A phenylalanine on a helix of the target, the pyocin activator protein PrtN from Xanthomonadaceae, offers a broad, greasy ring for a binder to gather around. Here it meets an 81-residue minibinder. Every structure and binding effect described is a computed prediction, and nothing has been measured.

Target sequence: MTDPKTIETDSRTLFLLLAEFGTGYIPVDKCAHHFGMETEEAKRAAKRQALPVPTFRLGSQKSPWLISAEILAFYIDTKRKAAEDEWAKLRCSLRGGGVTIVEHHAKK

Starting binder sequence: SAASRAGSLGFTLRDLERVMLAIARMVRNGEISAEYARRLMQEAYAYFANSDNPRDRRIARRIMRKFMRRLRRVEAALAAQ

Backbone model:
Amino acid sequence: MTDPKTIETDSRTLFLLLAEFGTGYIPVDKCAHHFGMETEEAKRAAKRQALPVPTFRLGSQKSPWLISAEILAFYIDTKRKAAEDEWAKLRCSLRGGGVTIVEHHAKK
Amino acid sequence: SAASRAGSLGFTLRDLERVMLAIARMVRNGEISAEYARRLMQEAYAYFANSDNPRDRRIARRIMRKFMRRLRRVEAALAAQ
Repeated sequence: MTDPKTIETDSRTLFLLLAEFGTGYIPVDKCAHHFGMETEEAKRAAKRQALPVPTFRLGSQKSPWLISAEILAFYIDTKRKAAEDEWAKLRCSLRGGGVTIVEHHAKK
Repeated sequence: SAASRAGSLGFTLRDLERVMLAIARMVRNGEISAEYARRLMQEAYAYFANSDNPRDRRIARRIMRKFMRRLRRVEAALAAQ
């Protein structure tokens, strides 16, 4: 059984989202900037399931498109970790010279 | 820690209070259990438990007490249904 609490990434992102939005289900129009979109673009994408996270409504077509704060936090963390890895590679990708030296001796 | 707050967009005591309110709402709405809510709030609280600033530690403890009272009321209301 997978306990949501035991699926641990850094919970900090979830807490920041909860602090900012005050809800576990965030309207897409309030978080469109996380996807680099204008509000109307994000709402259209939500309707098509074209955002990188699932979207849903709890009611009729007047109700807002929503994203789970937990899923959004996981998505943000995944992108952040990928960016950190790339950033570190670029700094360590002195492999034309420095990476080889560090790798050769760090194995000891 | 104060270095984390000063160096980046950090998780603050104001944020912790907002998290408390959000978590309590999630329990009331049936999104999470009260037991999971306690653990989640404990994790959020832990960001301040080791703060170098004793005022921050005191404020965080106050927020945690408020959370426990609020959660107990939510639990009682749900059990009465």

That ring is target F15, initially surrounded by binder F11, V19, L40, E43, A44 and Y47. The binder's first helix also reaches target L18, A19, G22 and G24. Each mutant is made from the best design so far, the incumbent, and compared with it. Substitutions always refer to the binder.

Binder S8, in a loop, only grazes target R12. Is predicted binding gained or reduced with S8->K? Neither; it is about the same, and the starting design remains the incumbent. The pose shifts and the lysine finds no lasting partner, suggesting that this position contributes little as things stand.

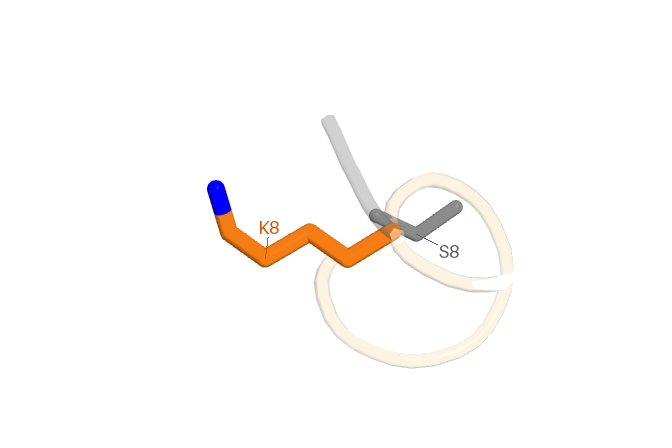
S8->K, with the old binder laid onto the new pose, the old side chain gray and the new one orange; target residues, blue in close-ups, are too distant to be drawn. In every panel, a dashed line is a polar contact in that particular model; some don't hold up in repeat predictions, and the text doesn't count them.

Binder A22, in the first helix, rests against target L18 and G22. Does A22->F weaken or strengthen the modelled grip? It weakens it greatly, and no reliable pose emerges. The helix probably lies too close to the target here to admit a ring.

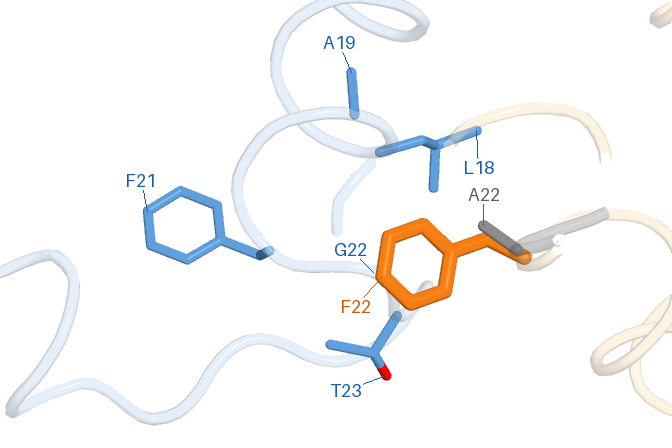
A22->F laid onto the earlier design's pose, with target L18, A19, F21, G22 and T23.

Binder D15, in the same helix, leans on target A19. Is D15->E enhancing, neutral or detrimental for predicted affinity? Neutral, so it is not kept. The pose moves, but glutamate still touches A19. With the charge preserved, an extra methylene seems easy to accommodate.

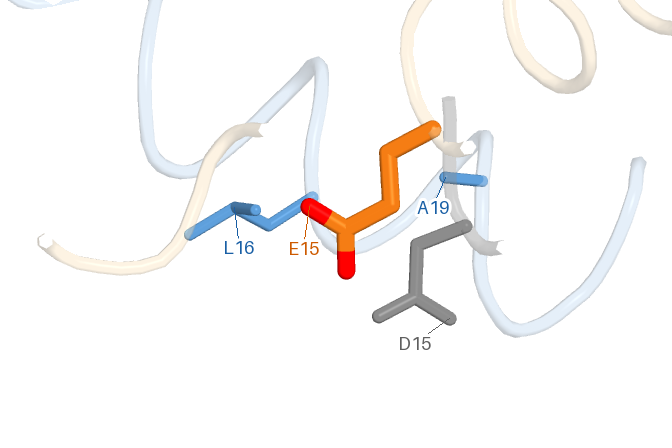
D15->E, with target L16 and A19.

Binder L40, in the second helix, lies against target F15. What happens to predicted affinity with L40->F? It falls steeply, leaving the binder's placement uncertain. Aromatic rings can pair well, but this space may not fit a side chain broader and stiffer than leucine.

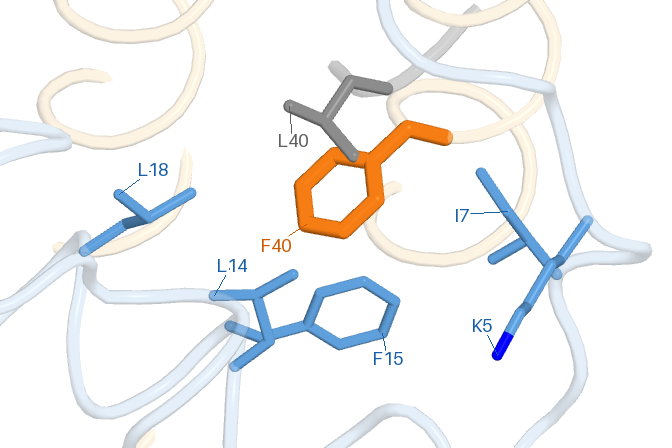
L40->F, with target K5, I7, L14, F15 and L18.

A helical turn along, binder A44 also touches target F15. Is computed binding gained or reduced with A44->G? Much reduced, with no trustworthy pose. Glycine removes the methyl group that meets the ring and tends to loosen helices, and either effect could be responsible.

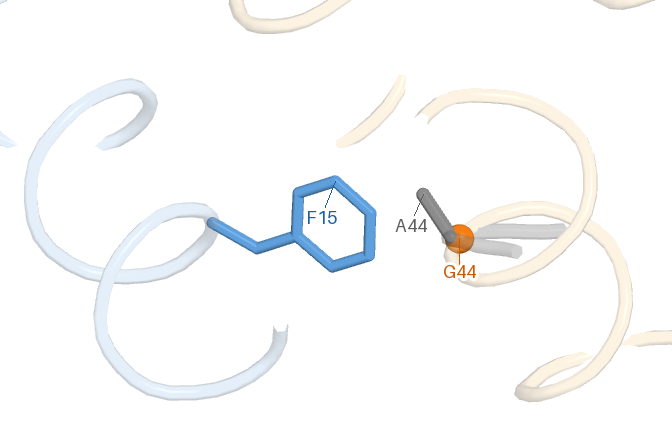
A44->G, with target F15.

Back at binder L40, beside target F15, does L40->I weaken or strengthen the predicted grip? It weakens it, though less than phenylalanine does, and the docking is again doubtful. Isoleucine matches leucine in size but branches nearer the backbone. Together, these mutants suggest that shape matters here as well as greasiness.

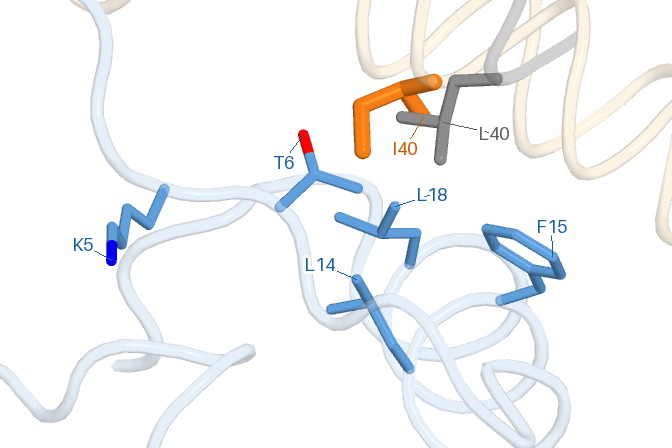
L40->I, with target K5, T6, L14, F15 and L18.

Is D15->F, replacing the binder aspartate that touches target A19, enhancing, neutral or detrimental in the model? Strongly detrimental, and no convincing complex forms. Since glutamate is tolerated, the trouble may be the ring's bulk or the loss of a charged, water-friendly group.

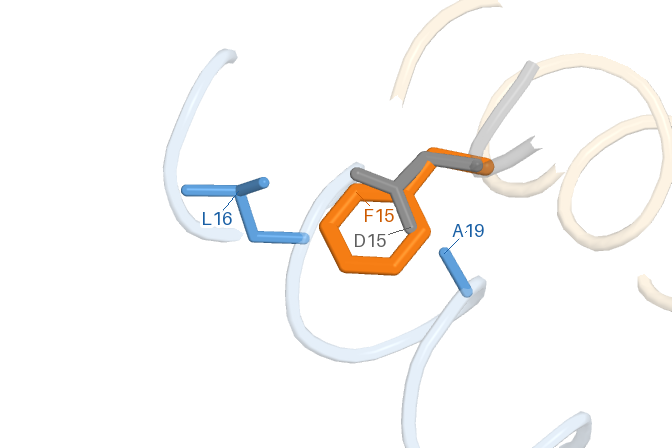
D15->F, with target L16 and A19.

From its loop, binder F11 covers target F15 and L16. How does predicted affinity change with F11->I? It falls, and the pose becomes uncertain. A shorter, branched side chain probably cannot span this hydrophobic patch as a flat ring does.

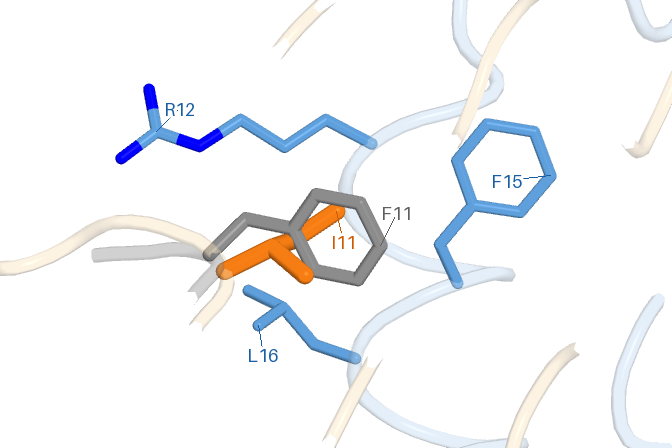
F11->I, with target R12, F15 and L16.

Binder A44 meets target F15 with just a methyl group. Is predicted binding gained or reduced with A44->L? Gained, and this mutant becomes the incumbent. Leucine keeps the F15 contact while the pose shifts. Binder L9 now reaches target L16, binder F11 reaches target A19, and binder R18 trades packing against A19 for a hydrogen bond to its backbone. Binder D15 leaves A19, and binder V19 leaves target F15. Given the glycine result, more hydrophobic surface at position 44 likely helps, though the rearrangement may contribute too.

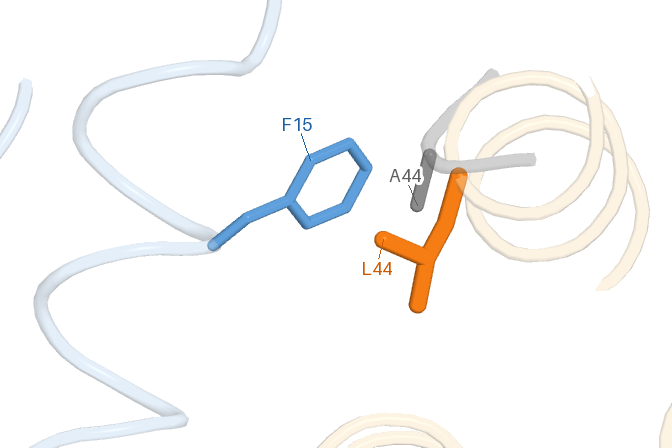
A44->L, with target F15.

Binder E31, in the loop between the helices, touches target G24 and Y25, while the new L44 sits against target F15. Does E31->A/L44->F weaken or strengthen the computed grip? It weakens it severely, with no dependable pose. Alanine may give up useful contact, or phenylalanine may crowd F15; the paired substitutions cannot be judged separately.

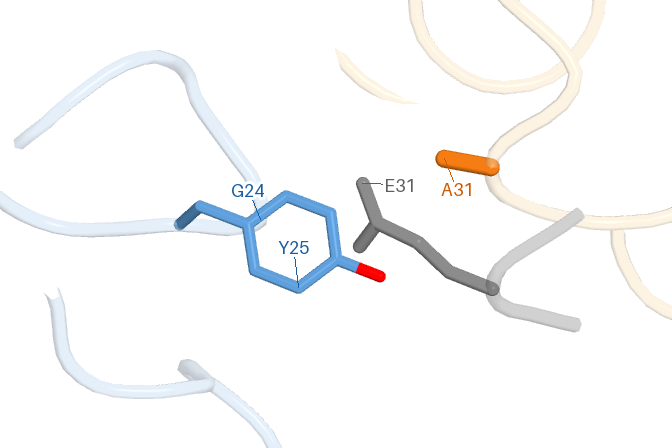
E31->A, with target G24 and Y25.

Is E31->Q, at that same contact with target G24 and Y25, enhancing, neutral or detrimental for predicted affinity? Enhancing, and it joins L44 in the incumbent. Glutamine keeps both contacts, lies against target E70, and hydrogen-bonds to target S68, E70 and the G24 backbone. Elsewhere, the backbone of binder S8 bonds to target R12, and binder N29 meets target Y25. The amide probably suits this spot because it can donate hydrogen bonds and brings no negative charge toward E70.

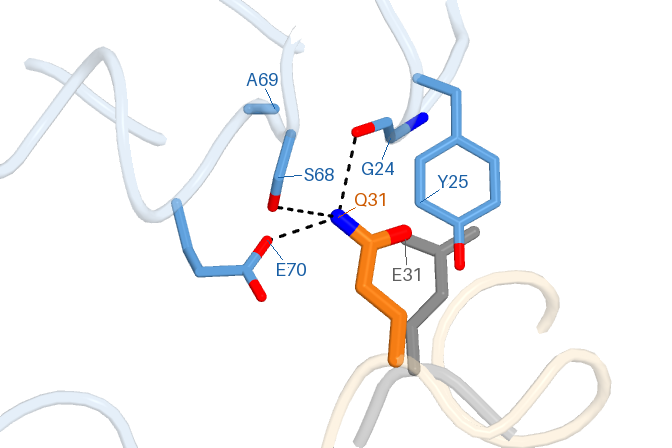
E31->Q, with target G24, Y25, S68, A69 and E70.

Binder M26, in the first helix, contacts target L18 and G24, and binder Y47, in the second, contacts target F15. What does M26->K/Y47->N do to predicted affinity? It drops sharply, and the binder cannot be placed with confidence. Both substitutions put polar groups against hydrophobic surface, so either or both could explain the loss.

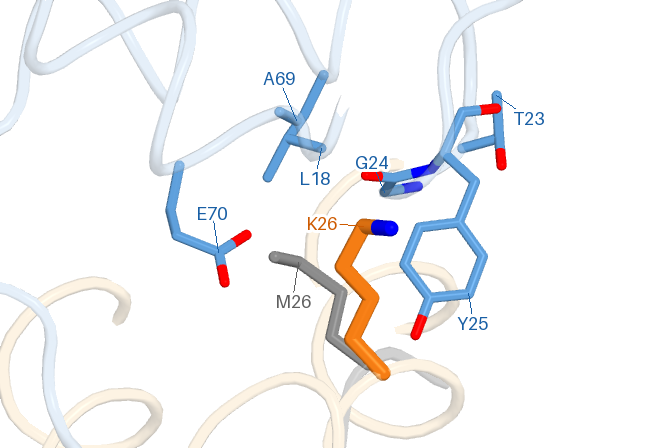
M26->K laid onto the earlier design's pose, with target L18, T23, G24, Y25, A69 and E70.

Binder S8 now hydrogen-bonds to target R12. Binder E43, in the second helix, touches target F15 and bonds to the side chain and backbone of target S11, though it sits near the like charge of target D10. Is modelled binding gained or reduced with S8->E/E43->L? Greatly reduced. Binder E8 only brushes R12, L43 retains just the F15 contact, and Q31 stops packing against target E70. The lost hydrogen bonds seem to outweigh any relief from repulsion, but neither substitution is tested alone.

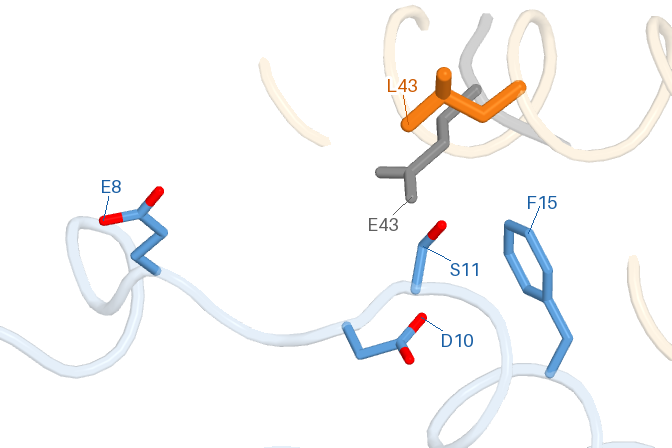
E43->L, with target E8, D10, S11 and F15.

Binder F11 spans target F15, L16 and A19, whereas binder S33, in a loop, has no regular partner. Does F11->Y/S33->N weaken or strengthen the predicted grip? It weakens it markedly, and no credible pose remains. Tyrosine's hydroxyl may be unwelcome on this greasy patch, although asparagine could also disturb its loop.

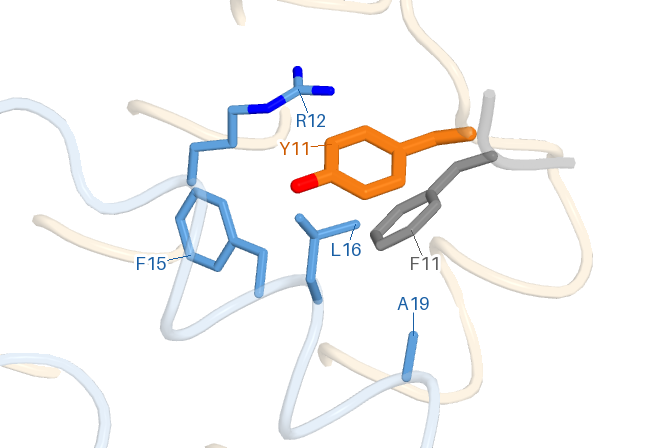
F11->Y laid onto the earlier design's pose, with target R12, F15, L16 and A19.

In the incumbent, binder A22 nestles against target L18. Is A22->G enhancing, neutral or detrimental for computed affinity? Detrimental. Glycine scarcely reaches L18, and although binder M26 picks up target L14, binder Q31 loses its packing against target E70. Alanine's methyl seems to fill a small space that glycine leaves empty and phenylalanine overfills.

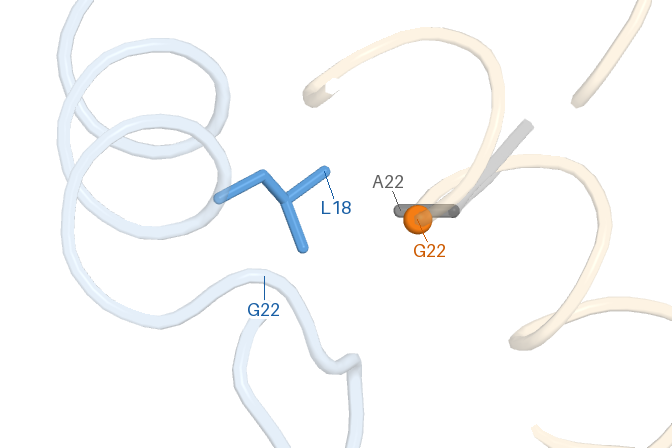
A22->G, with target L18 and G22.

Binder L9, in a loop, lies against target R12 and L16, and binder Y36, in the second helix, touches target P4. How does predicted affinity respond to L9->G/Y36->K? It rises, and both substitutions enter the incumbent. The G9 backbone hydrogen-bonds to target R12, and K36 forms a salt bridge with target E70. Binder F11 gains target R12 but loses A19, binder D15 regains A19, and binder M26 reaches E70. The binder's S8 backbone bond to R12 and its N29 contact with target Y25 disappear. A more flexible loop and a complementary charge are both plausible benefits, and the credit cannot be divided.

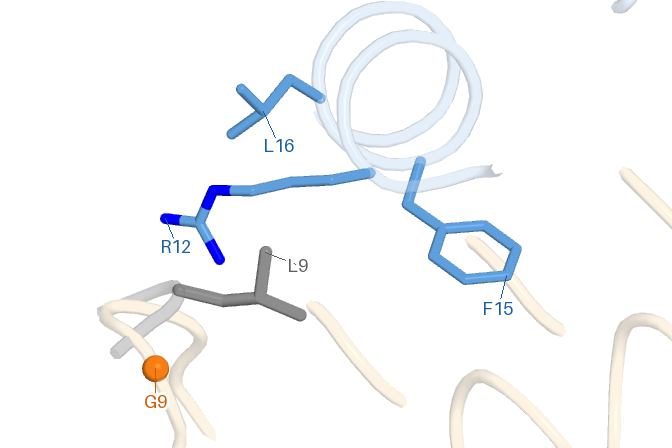
L9->G, with target R12, F15 and L16.

In this updated binder, A22 touches target L18 and G22. Is predicted binding gained or reduced with A22->F now? Once more it is heavily reduced, with no secure pose. The intervening substitutions have apparently opened no room for a ring.

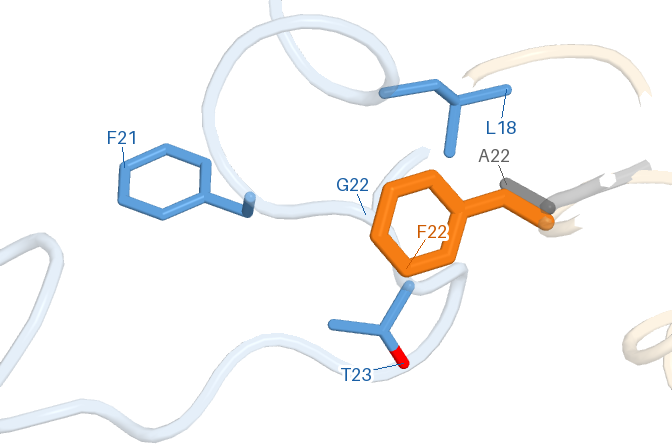
A22->F laid onto the earlier design's pose, with target L18, F21, G22 and T23.

Binder M26 reaches target L18, G24 and E70, while binder N50, in a loop, makes no consistent contact. Does M26->L/N50->G weaken or strengthen the modelled grip? It weakens it considerably. Binder L26 merely skims target G24, G50 still has no partner, and Q31 loses both its hydrogen bond and its packing with G24. Leucine may lack methionine's flexible reach, though an effect of glycine on the loop cannot be excluded.

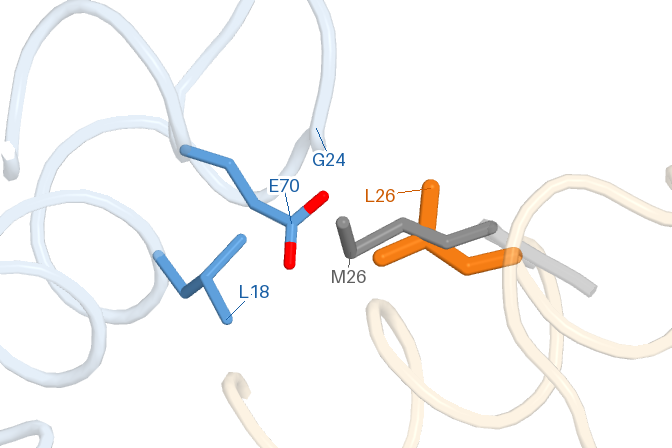
M26->L, with target L18, G24 and E70.

The best design overall therefore carries L9->G/E31->Q/Y36->K/A44->L. It is predicted to bind far better than the starting design, and its interface is modelled with confidence.

Final binder sequence: SAASRAGSGGFTLRDLERVMLAIARMVRNGQISAEKARRLMQELYAYFANSDNPRDRRIARRIMRKFMRRLRRVEAALAAQ

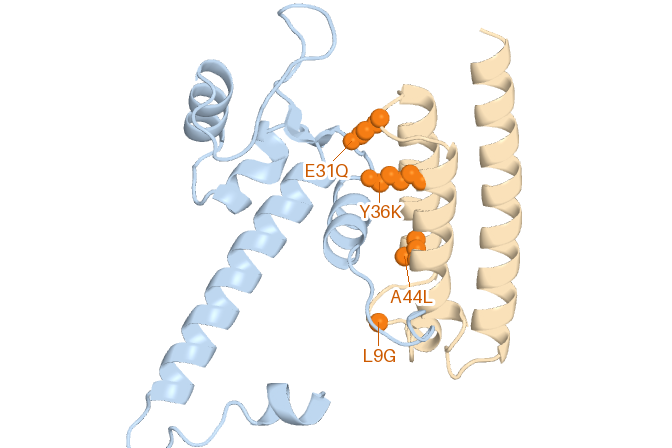
The whole final complex, with the target pale blue, the binder pale orange and the side chains that differ from the start as orange spheres.

The predictions favor a closely fitted hydrophobic cradle for target F15, built from binder F11, V19, L40, L44 and Y47. Phenylalanine does better than isoleucine at binder position 11, and leucine does best among the residues tried at 40 and 44. Beside target L18 and G22, binder position 22 wants alanine. A long, flexible methionine at binder position 26 appears to suit target L18, G24 and E70, though that evidence comes from paired substitutions.

Around this core, the predictions favor polar partners, notably binder Q31, which in the final model bonds to the target G24 backbone. Binder E43 bonding to target S11, K36 pairing with target E70 and the G9 backbone meeting target R12 also belong to the favored arrangement, although none is tested alone. Either acidic residue serves at binder position 15. The choices to avoid are phenylalanine at binder positions 15, 22 and 40, isoleucine at 11 and 40, and glycine at 22 and 44, where a side chain seems needed to meet the target's hydrophobic surface.